The target is heat shock protein 15: MSEQVRLDKWLWAARFFKTRGMAQKAIDGGKVHYNGARTKVSKIVEPGALLALPQGWDRVEVEIIDVSDKRRGASEAQALYRETPASIERRTREAEIRRMDKSMQPPKGRPDRRARRDIQNFQRHQHDDS

The starting antibody Fv, with heavy (HC) and light (LC) chains each numbered sequentially, is: VH: QVQLQQSDAELVKPGASVKISCKASGYTFTSSVMHWVKQKPEQGLEWIGYIITGNGKTKYNEKFKGKATLTADKSSSTAYMQLNSLTSEDSAVYFCKMWSFGYWGQGTTLTVSS VL: DIVMTQSQKFMSTSLGNRVSVTCKASQNINKYLAWFQQKPGQSPKTLIYSASTRQSGVPDRFTGSGSGTDFTLTINNVQSEDLAEYFCQQFASSPYTFGGGTKLEIK

Computed backbone of the complex, before any changes:
């Protein structure tokens, strides 16, 4: 029988966010979509569900493989999910476009400093736990 | 690339049991949620259940509890579905499928005939 | 159990036309829905998941739309290889039920 695990706790256990509070803020802020829609922190997660969320400079889509309310090491956390082929294709294409834009010399995206700061903080918190 | 190869068609008598296999290749077997689906021409498709191949956890459609048992063998990258106490209502094509990648096995036809 | 209804069991169209296959859920399933294509004698193939996301390798003439209870798979510029049966499946609540299917004929 599957254990009932809230989305905010699952995101923390899977190491997408360093703290549960950060996961809650991302969900409440509409940055986390569950099966294509905004959701609540209390959403009970199921294996096979799809999550879309910010990860560094990218937005990634992952399938929930297993549920857990325990935050373990990085390898155990990565076993809880798998990125979808569509997400990999989109992320790779967008990275290629960014490389081409840089070589064609549009400036770095200075006007969106707030979004960059939020992404960098998210990345730092994700990596600090590994 | 990713391939799900199911065992051959089965012809069995009522009351018997059968074990259908689904061998996976081209991806990490222990990082998947393997689903099983029953298809009958006039009754459509029915979800049987899933198994988390990395740890053996299962979830069943209540309709199939006691009928189906899902297992996985990590060493052979093979998922199994056992069907018990077979009747003519169990005659169908059975599929394994990987949820996130949209890969389906080729199907295993089960015929239960007296 | 959530009942998924595909009200049209058969549809017929001509090459190049636009056709829409509908699926209705008995309760709100947000976007927790996938579309599958099954050609005669073959296993199903995933076309769309999360209501509107195309699976890798699926032509862009297949689009999914809808949220809540009403969902549509739209096939633009129908090709002869689109002769198939189309099914929806919900992933909001176990058991993960399927619609009854819609068979598309190409004249």
């Amino acid at each position: 029988m599957s254990e009932q695990v809230r989305l905010d706790k699952w995101l923390w256990a899977a190491r997408f966010f360093k703290t549960r509070g950060m996961a809650q803020k991302a969900i409440d802020g509409g940055k986390v979509h569950y099966n294509g829609a905004r959701t609540k922190v209390s959403k009970i997660v199921e294996p096979g569900a799809l999550l879309a969320l910010p990860q560094g400079w990218d937005r990634v889509e992952v399938e929930i493989i297993d549920v857990s309310d325990k935050r373990r090491g990085a390898s155990e956390a990565q076993a809880l999910y798998r990125e979808t082929p569509a997400s990999i294709e989109r992320r790779t294409r967008e990275a290629e476009i960014r490389r081409m834009d840089k070589s064609m010399q549009p400036p770095k995206g200075r006007p969106d400093r707030r979004a960059r700061r939020d992404i960098q903080n998210f990345q730092r918190h994700q990596h600090d736990d590994s | 690339q990713v391939q799900l190869q199911q065992s051959d068609a089965e012809l069995v008598k009522p009351g018997a049991s059968v074990k259908i296999s689904c061998k996976a290749s081209g991806y990490t077997f222990t990082s998947s949620v393997m689903h099983w689906v029953k298809q009958k021409p006039e009754q459509g498709l029915e979800w049987i259940g899933y198994i988390i191949t990395g740890n053996g956890k299962t979830k069943y459609n209540e309709k199939f509890k006691g009928k189906a048992t899902l297992t996985a063998d990590k060493s052979s990258s093979t998922a199994y579905m056992q069907l018990n106490s077979l009747t003519s209502e169990d005659s169908a094509v059975y599929f394994c499928k990987m949820w996130s990648f949209g890969y389906w096995g080729q199907g295993t036809t089960l015929t239960v005939s007296s | 159990d959530i009942v998924m209804t595909q009200s049209q069991k058969f549809m017929s169209t001509s090459l190049g036309n636009r056709v829409s296959v509908t699926c209705k859920a008995s309760q709100n399933i947000n976007k927790y829905l996938a579309w599958f294509q099954q050609k005669p004698g073959q296993s199903p193939k995933t076309l769309i998941y999360s209501a509107s996301t195309r699976q890798s390798g699926v032509p862009d003439r297949f689009t999914g739309s809808g949220s809540g209870t009403d969902f549509t798979l739209t096939i633009n510029n129908v090709q002869s290889e689109d002769l198939a049966e189309y099914f929806c499946q919900q992933f909001a609540s176990s058991p993960y039920t399927f619609g009854g299917g819609t068979k598309l004929e190409i004249k």

All structures and binding outcomes here are computational predictions, and none has been measured.

Once LC S50R is in the sequence, predicted affinity is lower. The CDR-L2 serine only grazes target N35, G36 and L50. Arginine may be too large here, but the variant cannot be placed reliably, so the cause is uncertain. The starting design remains the parent.

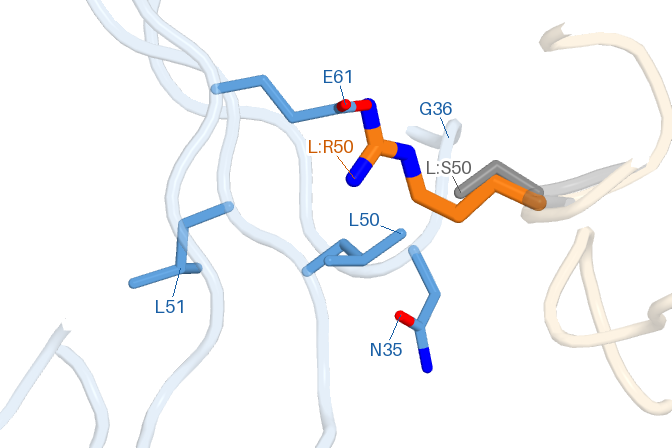
LC S50R is overlaid on the parent's pose near target N35, G36 and L50, with the old side chain gray, the new orange and target residues blue. In every panel, a dashed line is a polar contact in that particular model; the discussion ignores those that don't recur across predictions.

With HC V33L, affinity is expected to increase greatly. In CDR-H1, valine rests against target P47 and I65, whereas leucine meets only P47. Other contacts disappear, including the salt bridge from HC K59 to target E46. The longer side chain may fit this nonpolar patch better, though the contacts do not explain the gain. This variant becomes the parent.

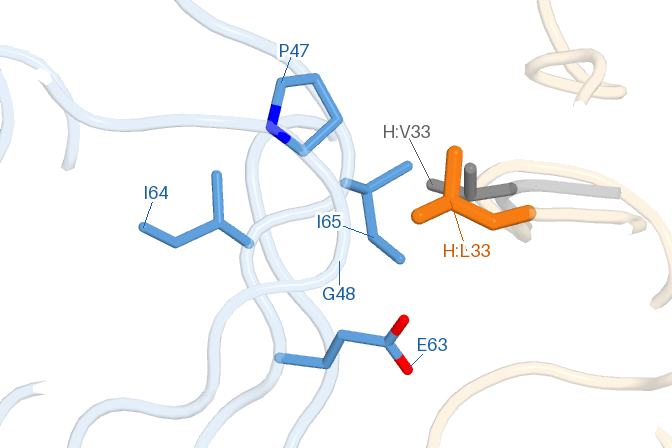
HC V33L is shown with target P47, G48 and I65.

Swapped into the parent, HC I52M and K57Q severely impair predicted binding. In CDR-H2, the isoleucine lies against target I65 and D66, and the lysine forms a salt bridge with D66. The variant has no dependable pose. Losing the charge pair is a plausible cause, but the edits are not separated, and both are dropped.

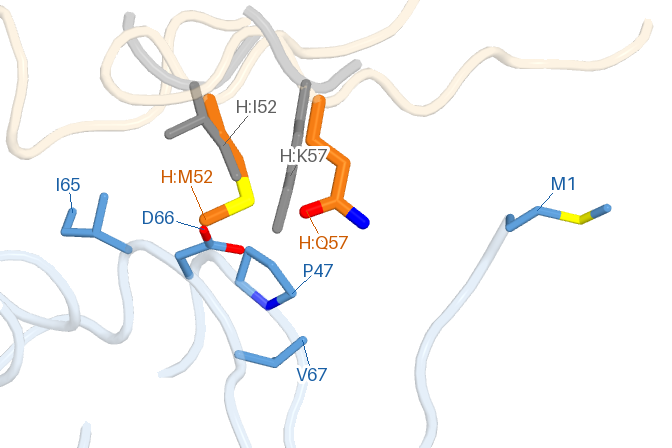
HC I52M and K57Q are overlaid on the parent's pose near target P47, I65 and D66.

For HC F101M, the predicted effect is about neutral. The CDR-H3 phenylalanine touches target P85. Methionine keeps that contact and reaches target R82, while LC Y96 loses its hydrogen bond to target E46. Either hydrophobic side chain seems adequate, and the parent stays.

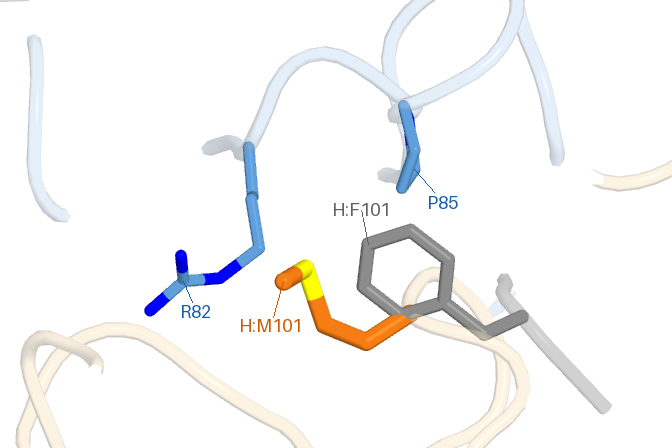
HC F101M is shown with target R82 and P85.

Once LC Y49W is in place, computed affinity is much lower. This framework tyrosine lies against target L50 and E61 and hydrogen-bonds to E61. Tryptophan is larger and lacks the hydroxyl, which may explain why no convincing pose emerges. Tyrosine is retained.

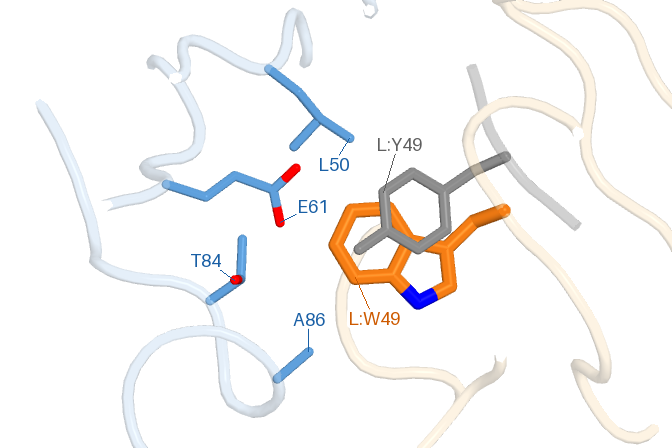
LC Y49W is shown with target L50, E61, T84 and A86.

With LC Y96R, affinity is predicted to increase. The CDR-L3 tyrosine hydrogen-bonds to target E46, whereas arginine bonds to the backbone of target P47. Its long side chain, rich in hydrogen-bond donors, seems suited to reaching a carbonyl. Among other shifts, HC L33 gains contact with target I65. The edit is carried forward.

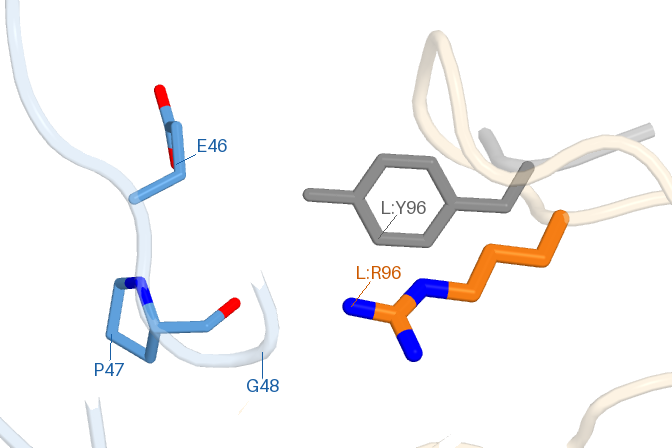
LC Y96R is shown with target E46, P47 and G48.

Introduced into the parent, HC S100T scarcely alters modelled binding. The CDR-H3 serine hydrogen-bonds to target E63 and the G48 backbone. Threonine keeps only the side-chain bond to E63 but adds packing against target T84, perhaps an even trade. Serine stays.

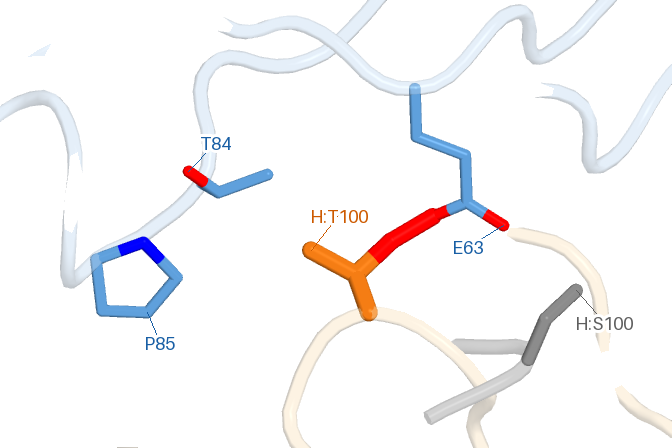
HC S100T is shown near target E63, T84 and P85, with the parent overlaid on the variant's pose.

For HC S31R with S32R, the predicted effect is strongly unfavorable. In CDR-H1, the HC S31 backbone bonds to target R82, while HC S32 hardly engages. The arginines find new partners, the target's Q78 backbone and D129 respectively, but both put positive charge beside R82, which loses its bonds to the loop's backbone. Repulsion is a likely cause, and neither edit is kept.

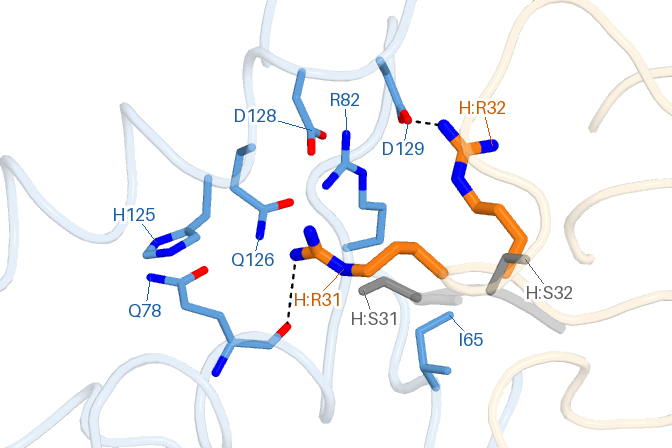
HC S31R and S32R are shown with target Q78, R82 and D129.

Once HC S31F and W99I are in the sequence, expected affinity is lower. Phenylalanine meets target A79 and H125, but the backbone bond to target R82 is lost. In CDR-H3, tryptophan covers target E63, R82 and P85, whereas isoleucine reaches only P85. Either loss could matter, and the parent stands.

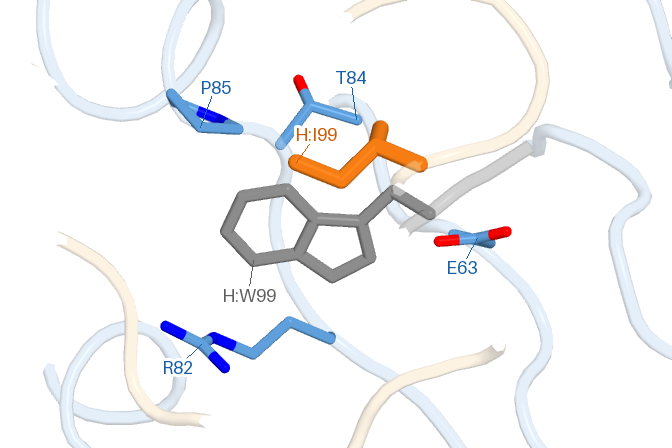
HC W99I is shown with target E63, R82 and P85.

With HC S31V, affinity is expected to rise. Valine preserves serine's backbone bond to target R82 and adds contact with target I65 and A79. A compact nonpolar group apparently fills space without disturbing the loop. This variant becomes the parent.

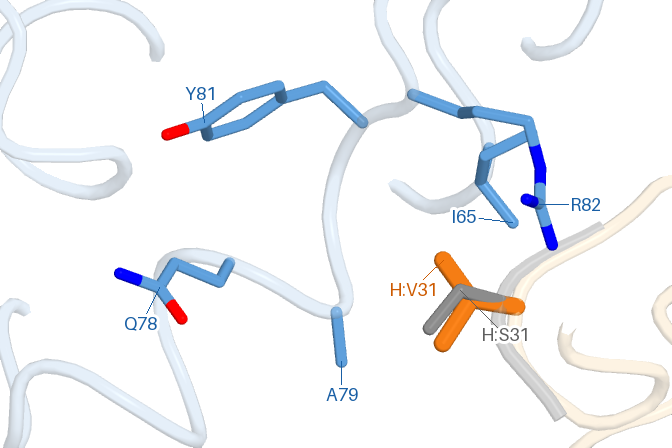
HC S31V is shown with target I65, A79 and R82.

Swapped in together, HC W99S and LC Y32T boost predicted binding. In this parent, the tryptophan merely brushes target E63, while serine hydrogen-bonds to it. In CDR-L1, the tyrosine contacts target Y34 and N35 and bonds to the Y34 backbone; threonine keeps only N35. LC F91 also shifts from target N35 to L50. A hydroxyl may suit the E63 carboxylate, but neither edit can be credited alone. Both are carried forward.

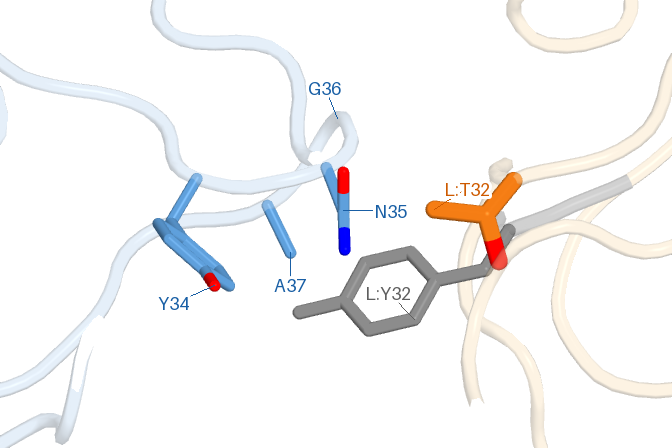
LC Y32T is shown with target Y34, N35 and G36.

For HC L33V with LC F91Y, the computed effect is unfavorable. Valine keeps leucine's contact with target I65 but loses P47. In CDR-L3, phenylalanine sits against target L50, whereas tyrosine only skims N35 and L50. The result agrees with the earlier preference for leucine, although the added hydroxyl may also cost something. Both edits are dropped.

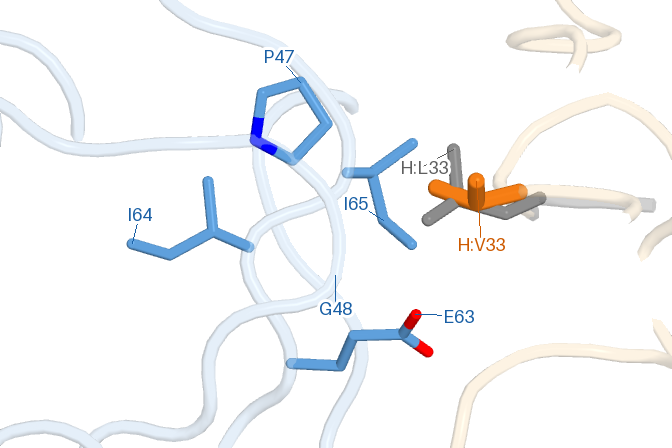
HC L33V is shown with target P47, G48 and I65.

Once HC Y50K and LC F91L are in place, predicted affinity is far lower. In CDR-H2, lysine replaces tyrosine's packing against target P47 with a hydrogen bond to its backbone. Leucine loses phenylalanine's hold on target L50 and finds no lasting partner. The new bond apparently cannot offset the lost aromatic packing, though each edit's share is unknown. The parent is retained.

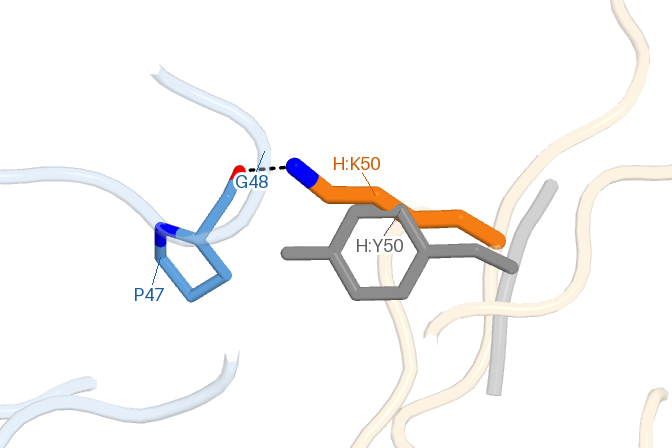
HC Y50K is shown with target P47 and G48.

With HC S99N, affinity is expected to stay about the same. Asparagine rests against target E63 without serine's hydrogen bond, suggesting that this bond is not essential. Serine is kept.

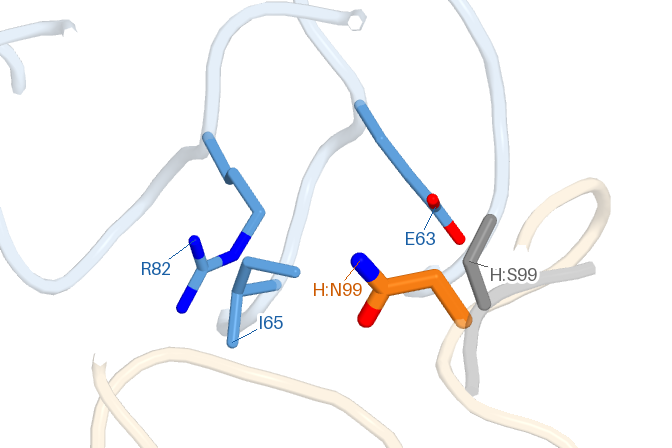
HC S99N is shown with target E63, I65 and R82.

The best design carries HC S31V, V33L and W99S with LC Y32T and Y96R, and is predicted to bind far better than the start, with a confidently modelled interface: VH: QVQLQQSDAELVKPGASVKISCKASGYTFTVSLMHWVKQKPEQGLEWIGYIITGNGKTKYNEKFKGKATLTADKSSSTAYMQLNSLTSEDSAVYFCKMSSFGYWGQGTTLTVSS VL: DIVMTQSQKFMSTSLGNRVSVTCKASQNINKTLAWFQQKPGQSPKTLIYSASTRQSGVPDRFTGSGSGTDFTLTINNVQSEDLAEYFCQQFASSPRTFGGGTKLEIK

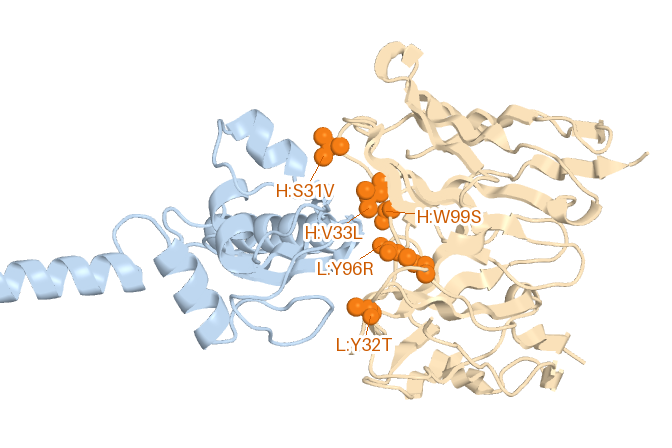
The final complex shows the target in pale blue, the binder in pale orange and side chains that differ from the start as orange spheres.

The predictions favor closely sized nonpolar contacts: valine at HC 31 against target A79, leucine at HC 33 against target P47 and I65, and, on evidence from paired edits, HC Y50 against target P47 and LC F91 against target L50. HC 101 accepts phenylalanine or methionine.

They also favor polar partners around this packing: LC R96 for the target's P47 backbone, LC Y49 for target E61, and HC K57, alongside HC I52, for target D66. Small polar residues at HC 99 and 100 are accommodated beside target E63, as is threonine at LC 32 beside target N35. The changes to avoid are added positive charge near target R82, loss of its bonds to the CDR-H1 backbone, tryptophan at LC 49 and arginine at LC 50.